Redesigning a minibinder against a Calothrix hydrogenase maturation protease

The target is a hydrogenase maturation protease from Calothrix, possibly a single domain of it. The site is a mostly helical surface where nonpolar side chains lie among charged and polar ones.

Target sequence: MVKRNNVLVIGYGNDLRSDDGIGQRVANEFKQNSRFRNLTSLAVHQLTPELTQKIVKADLVIFVDACFNWQTSDKSRIQLTLNPDVRVRILEPDNNTPLGGHTANPQSLLTLTQVIYGYCPPALLVTVPGENFQLGEQLSLTGEIGVAIAIAKITQIINQGEWGKY

Starting design, a 78-residue minibinder: MSRRRRRRRSEYILAALEIIFNLGERQVRRGKARVAALVIYFSLLELAEAFDFDEDELDELKDEQFKKLREVEKENEQ

Predicted starting complex, target first:
């Protein structure tokens, strides 16, 4: 019998807004590497209800998104640029979350998945700090380092297979 | 007795190293070798922490990655 441990990576954001493209960059790097045999990786502009069908079939869902880097305001810019605070958080559906027709964030999408299918897999959110969200297709130095750190963290998560302990 | 013993790397570690190198190579080809070194260095630190590499293993990975990066840099100069 073949056991399947299917991981779904969803990197999202507006890749025409510089560091808001970080999530899509991470997802595309995983999509392009054939060594991850039980990994499906999606790079999307925004989260949509159609994703619930893929989410419910996964054993683990990992969302990747950019966040604003508030920690850089008062410190050495070089130190803060070179050490972006990439974080991993557990997400759970929240039955008290309004479902008013949009799936604007991962928790709302997980809640919709739970409502439609009666089940939602374990889910994680990886946030990668960005510094430049103006029009543009290139990541900042902080963004480039953050993408690499996120890849290392996600690879470790996939390799360990202990998602309930995160 | 001159046998070398090395830890075998999982497919996931090999994949991460390939991705990390590609991120650095992209920067070298844009003429940004210092950025490439920073991306690779901090990525390897995170990978080492994630997989509990000891100092010797981390040094070996750094040597391998920077040697390959140097070859790309030489190609760019010609």
């Amino acid at each position: 019998m073949v056991k399947r441990n299917n991981v779904l990576v969803i990197g999202y954001g507006n890749d025409l807004r510089s560091d808001d493209g970080i999530g899509q960059r991470v997802a595309n790097e995983f999509k392009q590497n054939s060594r991850f045999r039980n990994l499906t990786s999606l790079a999307v502009h925004q989260l949509t209800p159609e994703l619930t069908q893929k989410i419910v079939k996964a054993d683990l869902v990992i969302f990747v998104d950019a966040c604003f880097n508030w920690q850089t305001s008062d410190k050495s810019r070089i130190q803060l640029t070179l050490n972006p605070d990439v974080r991993v958080r557990i997400l759970e559906p929240d039955n008290n979350t309004p479902l008013g027709g949009h799936t604007a964030n991962p928790q709302s999408l997980l809640t919709l998945t739970q409502v439609i299918y009666g089940y939602c897999p374990p889910a994680l959110l990886v946030t990668v700090p960005g510094e430049n969200f103006q029009l543009g297709e290139q990541l900042s130095l902080t963004g480039e380092i953050g993408v690499a750190i996120a890849i290392a963290k996600i690879t470790q998560i996939i390799n360990q297979g202990e998602w309930g302990k995160y | 007795m001159s046998r070398r013993r090395r830890r075998r790397r999982s497919e996931y570690i090999l994949a991460a190293l390939e991705i990390i190198f590609n991120l650095g190579e992209r920067q070298v080809r844009r003429g940004k070798a210092r950025v490439a070194a920073l991306v690779i260095y901090f990525s390897l630190l995170e990978l080492a922490e994630a997989f509990d590499f000891d100092e010797d293993e981390l040094d070996e990975l750094k040597d391998e990655q920077f040697k390959k990066l140097r070859e790309v840099e030489k190609e760019n100069e010609q």

Two binder helices cover the site. Helix 1 lies against target E29, N33, R35, F36 and I151, while helix 2 runs from target L82 and L141 to K153 and Q156. Both touch the target's helical stretch from E144 to N159.

All structures and effects described here come from computation, and none has been measured in an experiment. Each variant is made from the best design so far, called the template, and compared with it.

1. The first variant combines A16N and E18L in helix 1 and scores far below the starting design. In the template, A16 rests on target T155, while E18 forms a hydrogen bond with target N33 and a salt bridge with R35. The variant cannot be placed reliably, so its contacts are unknown. Losing the charge pair or crowding a polar amide into alanine's space could each be responsible.

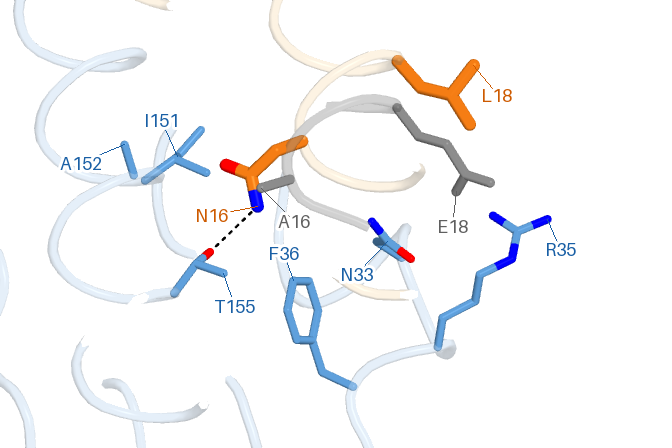
A16N and E18L near target N33, R35 and T155, with old side chains in gray, new ones in orange and target residues in blue. The close-ups each come from a single predicted structure, whose polar contacts are dashed; the discussion ignores those that don't recur across predictions.

2. With K32R in a loop and A50L in helix 2, the design scores far above the template. A50 touches only target Q156, whereas leucine also reaches A152 and K153. R32 just grazes target Q138 and L139, where lysine had no lasting contact. Elsewhere, binder V39 gains packing on target I145 and binder S43 on target A148, while binder E46 stops packing on target K153 but keeps their salt bridge. Leucine's extra nonpolar surface is the likelier cause, though neither change is tested alone. Both enter the template.

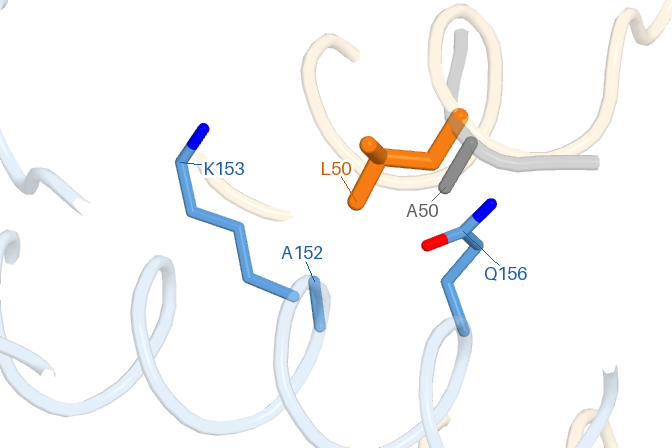
A50L beside target A152, K153 and Q156.

3. L23H with F42Y scores far below the new template. In helix 1, L23 packs against target E29, V147 and A148. Histidine keeps V147 and hydrogen bonds to target E29 and E144, but loses A148. In helix 2, tyrosine adds target I145 to the L82 contact of F42. New hydrogen bonds need not be a gain, since polar groups must give up water to form them.

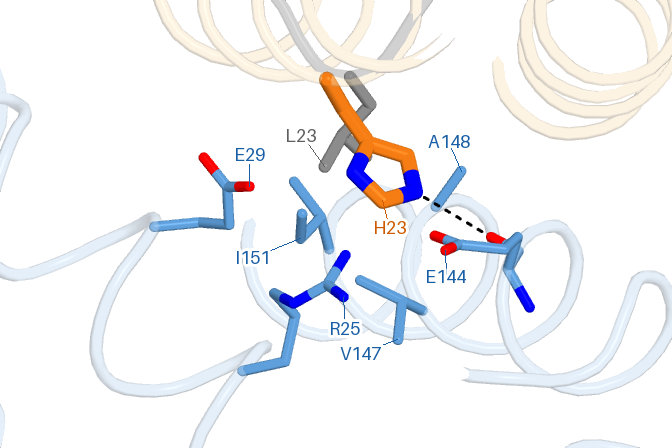
L23H among target E29, E144, V147 and A148.

4. Pairing L23H with V39A also lands far below the template. Histidine again bonds to target E29 and E144 and leaves A148. In helix 2, V39 sits against target E144 and I145, which the shorter alanine hardly reaches. Both changes take nonpolar contact away from the same stretch of target helix, a plausible cost that cannot be divided between them.

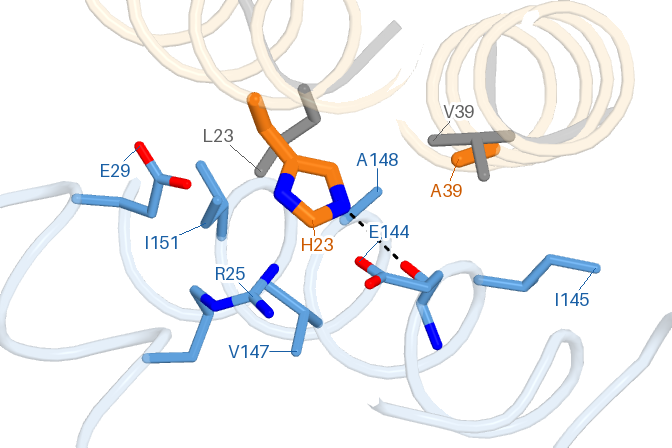
L23H and V39A with target E29, E144, I145, V147 and A148.

5. Next come Y12E and F51Y, which together score far below the template. Y12 in helix 1 covers target F36, I158 and N159, and glutamate retains only N159. F51 in helix 2 lies on target T155, Q156 and N159, and tyrosine retains only Q156. Both helices thus lose aromatic packing at the same end of the site, which probably accounts for the drop.

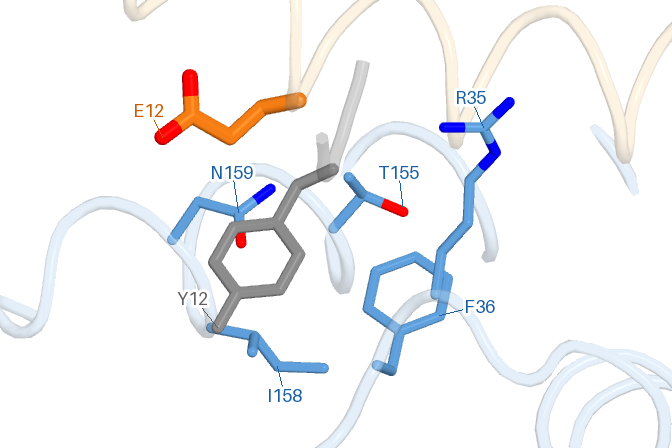
Y12E near target F36, I158 and N159.

6. A variant carrying A16L and R26Y, both in helix 1, scores below the template. Leucine contacts target I151 and A152 in place of alanine's T155. Tyrosine packs against target R25 and removes a close approach of two positive charges, but gives up the salt bridge to target E29. Binder V35, V39 and S43 also lose contacts, suggesting that added bulk on one helix may unsettle the other.

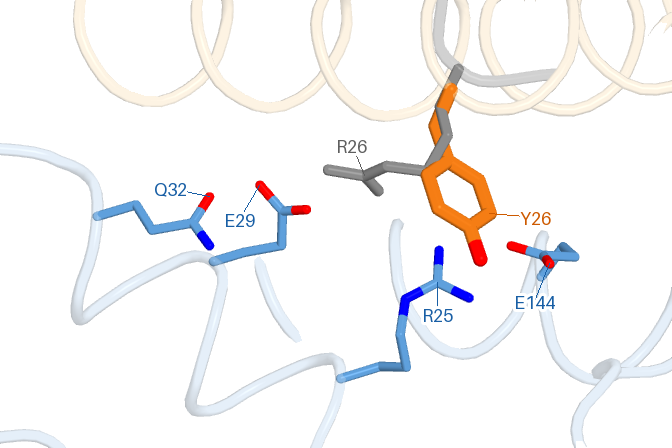
R26Y with target R25, E29 and E144.

7. L38M and E46V, both in helix 2, put the design below the template. Methionine touches target L82 and L141 just as leucine does. E46 lies along target I149 and A152 and pairs its charge with K153, whereas valine keeps only I149. Losing glutamate's reach and charge is the more evident explanation, although methionine may contribute.

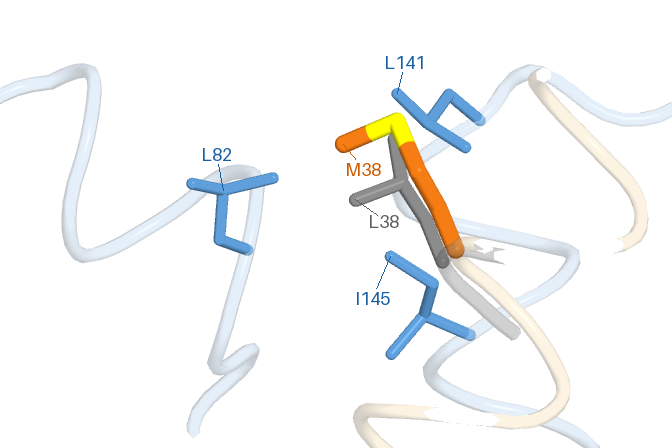
L38M beside target L82, L141 and I145.

8. On its own, A15Q scores below the template. A15 in helix 1 fits against target R35 and F36. Glutamine keeps both and adds a hydrogen bond to the R35 backbone, and binder N22 gains one to target N33. However, binder E18 loses its bond to N33, and binder L14 and E18 stop packing against R35. The longer side chain seems to make its contacts at its neighbors' expense.

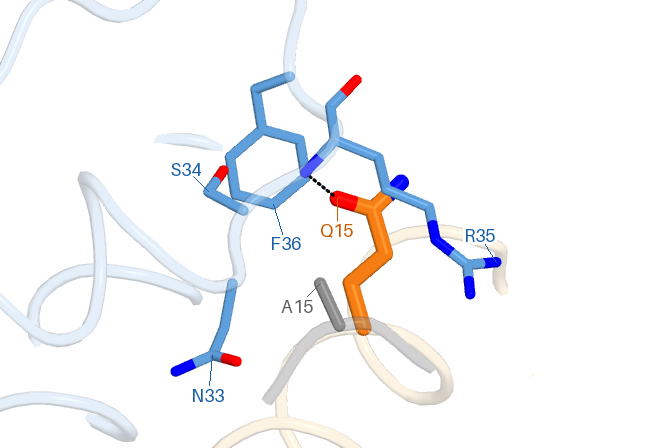
A15Q with target N33, R35 and F36.

9. The combination of R32W and E46A comes in below the template. In the loop, tryptophan merely brushes target Q138, adding nothing to arginine's faint contacts. Alanine keeps target I149 but loses A152 and the K153 salt bridge, and packing by binder V35, V39 and S43 falls away too. Valine at position 46 lost the same partners, which strengthens the case for glutamate without isolating it.

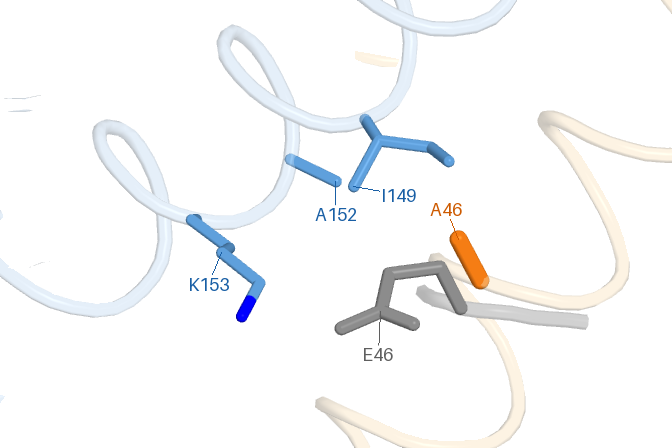
E46A near target I149, A152 and K153.

10. Tested alone, F42Y scores about level with the template and is not carried forward. The ring still rests on target L82 and now touches I145 as well, without apparent benefit. Either aromatic side chain appears to suit this spot, which points to L23H as the main liability in variant 3.

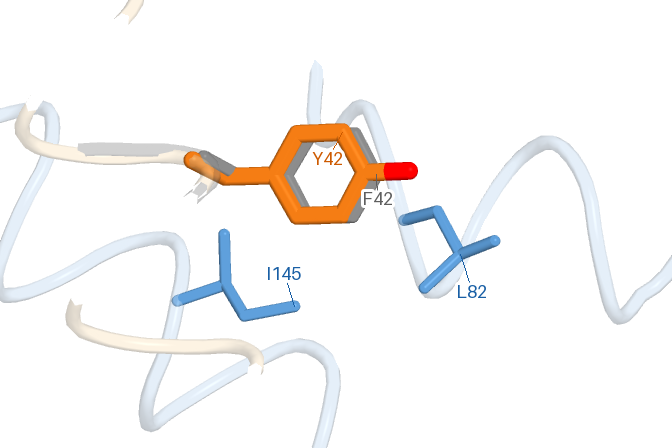
F42Y beside target L82 and I145.

11. R26Q together with V39K falls far below the template. No dependable model of the complex emerges, so only the old contacts offer clues. Glutamine cannot replace the salt bridge from binder R26 to target E29. Lysine might in principle pair with target E144, but it brings a long, charged side chain to where valine fits against E144 and nonpolar I145. Either change could be disruptive.

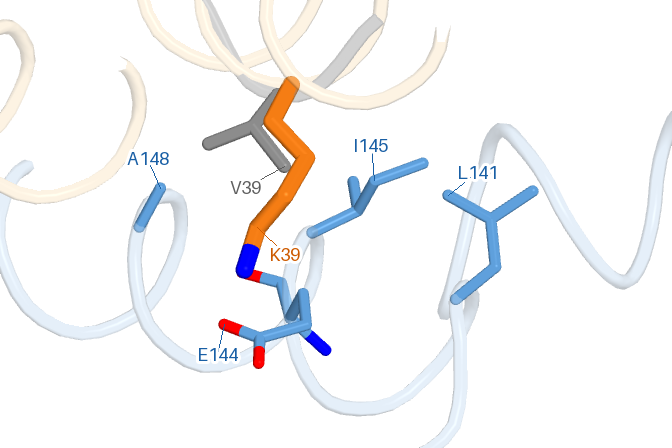
V39K near target L141, E144, I145 and A148, with the variant overlaid on the template's pose.

12. F51Y by itself scores far below the template. Tyrosine keeps target Q156 and hydrogen bonds to its backbone, but loses phenylalanine's packing on T155 and N159. Further along helix 2, binder V39 and S43 lose target I145 and A148, respectively. One added hydroxyl apparently alters how the helix sits, and could suffice to explain variant 5. The same substitution is tolerated at position 42, so how conservative a change is depends on its surroundings.

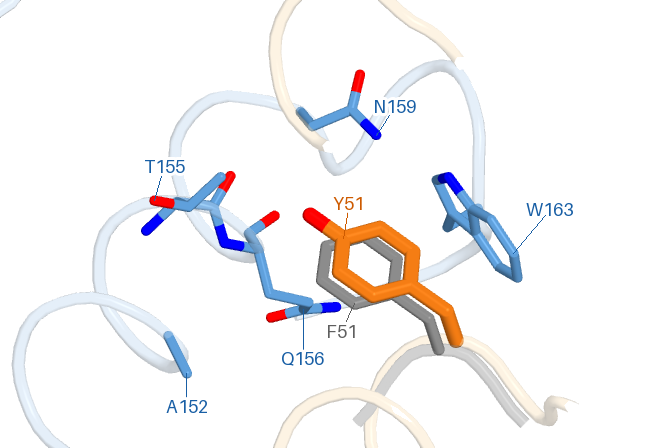
F51Y among target T155, Q156, N159 and W163.

13. With A15D and L50T, the result is far below the template. The variant's placement is too uncertain to read contacts from. Aspartate puts a charge where alanine meets target F36, which may be costly even with positive R35 nearby. Threonine is shorter and more polar than the leucine spanning target A152, K153 and Q156. Both helices may therefore lose their fit.

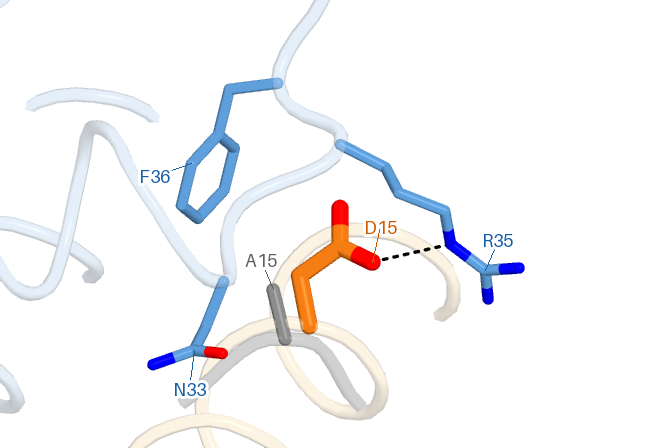
A15D with target N33, R35 and F36.

14. L38M returns alongside F42S, and the pair scores far below the template. Methionine again preserves the contacts with target L82 and L141. Serine trades the ring's packing on L82 for a hydrogen bond to that residue's backbone. Since tyrosine is tolerated here, the likely problem is the missing ring, though this pair does not prove it.

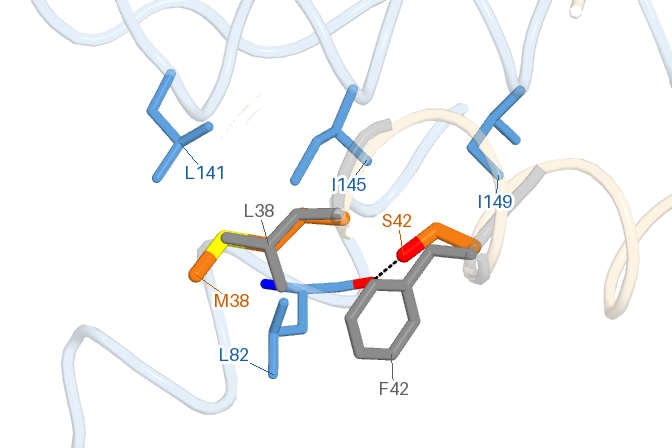
L38M and F42S beside target L82, L141 and I145.

15. Two changes in helix 1, E18V and R26F, leave the design far below the template, with no trustworthy bound arrangement. In the template, E18 engages target N33 and R35, and R26 pairs with target E29. Nonpolar replacements can form neither salt bridge, which suggests that this charged part of the site needs complementary charges more than extra hydrophobic surface.

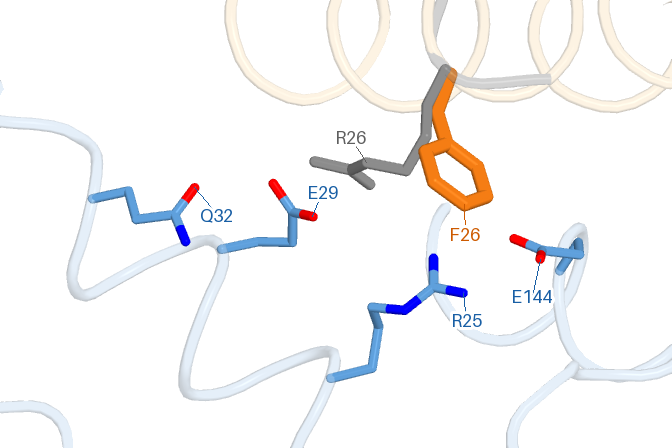
R26F near target R25, E29 and E144, with the variant overlaid on the template's pose.

16. The single change S43G in helix 2 scores above the template. Serine packs against target A148, while glycine only skims A148 and A152. No contact is gained elsewhere, so the contacts do not explain the result. Removing a hydroxyl from a tight nonpolar spot may outweigh glycine's usual cost in a helix. G43 joins the template.

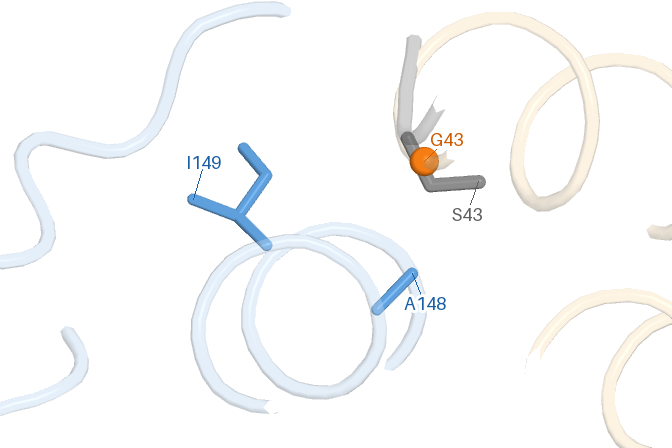
S43G beside target A148 and I149.

17. L23H and F42Y, now on the template containing G43, score below it. Tyrosine matches phenylalanine's contacts with target L82 and I145. Histidine hydrogen bonds to target E144 and keeps V147, but loses leucine's packing on E29 and A148. Given the neutral result for F42Y on the earlier template, histidine is again the probable cause.

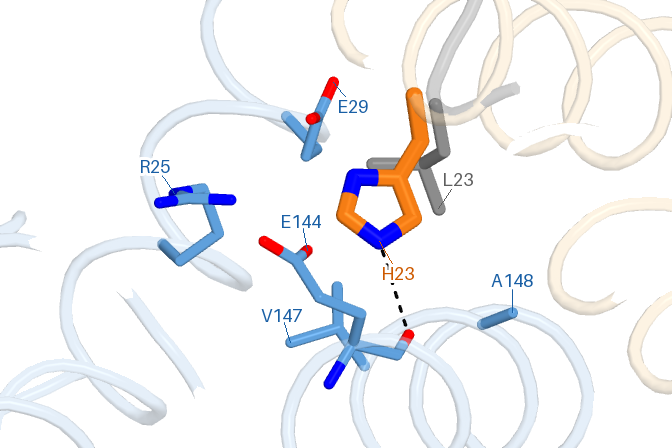
L23H with target E29, E144, V147 and A148.

The best design is variant 16, which carries K32R, S43G and A50L. It scores far above the starting design, and its interface is predicted with confidence.

Final sequence: MSRRRRRRRSEYILAALEIIFNLGERQVRRGRARVAALVIYFGLLELAELFDFDEDELDELKDEQFKKLREVEKENEQ

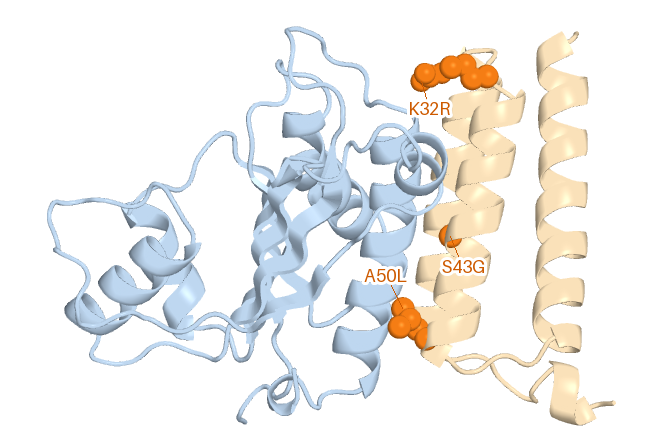
The final complex, with the target in pale blue, the binder in pale orange and the changes K32R, S43G and A50L as orange spheres.

The predictions favor a binder that lays nonpolar side chains along the target helix from E144 to N159: leucine at binder position 23, valine at 39, leucine at 50 and phenylalanine at 51. Of these, only F51 is tested in isolation, and L50 arrives together with R32. Binder Y12 and I19 extend the packing to target F36 and F30, respectively, and position 42 accepts either phenylalanine or tyrosine against target L82. Small residues are preferred at two binder positions, with alanine at 15 against target R35 and F36, and glycine at 43 facing target A148.

Around this packing, the predictions favor keeping the salt bridges from binder E18, R26 and E46 to target R35, E29 and K153, respectively, although that evidence comes from paired changes. They disfavor tyrosine at binder position 51, glutamine at 15 and probably histidine at 23 and serine at 42. Each of these makes a new hydrogen bond while packing is lost, a trade that repeatedly weakens predicted binding to this target.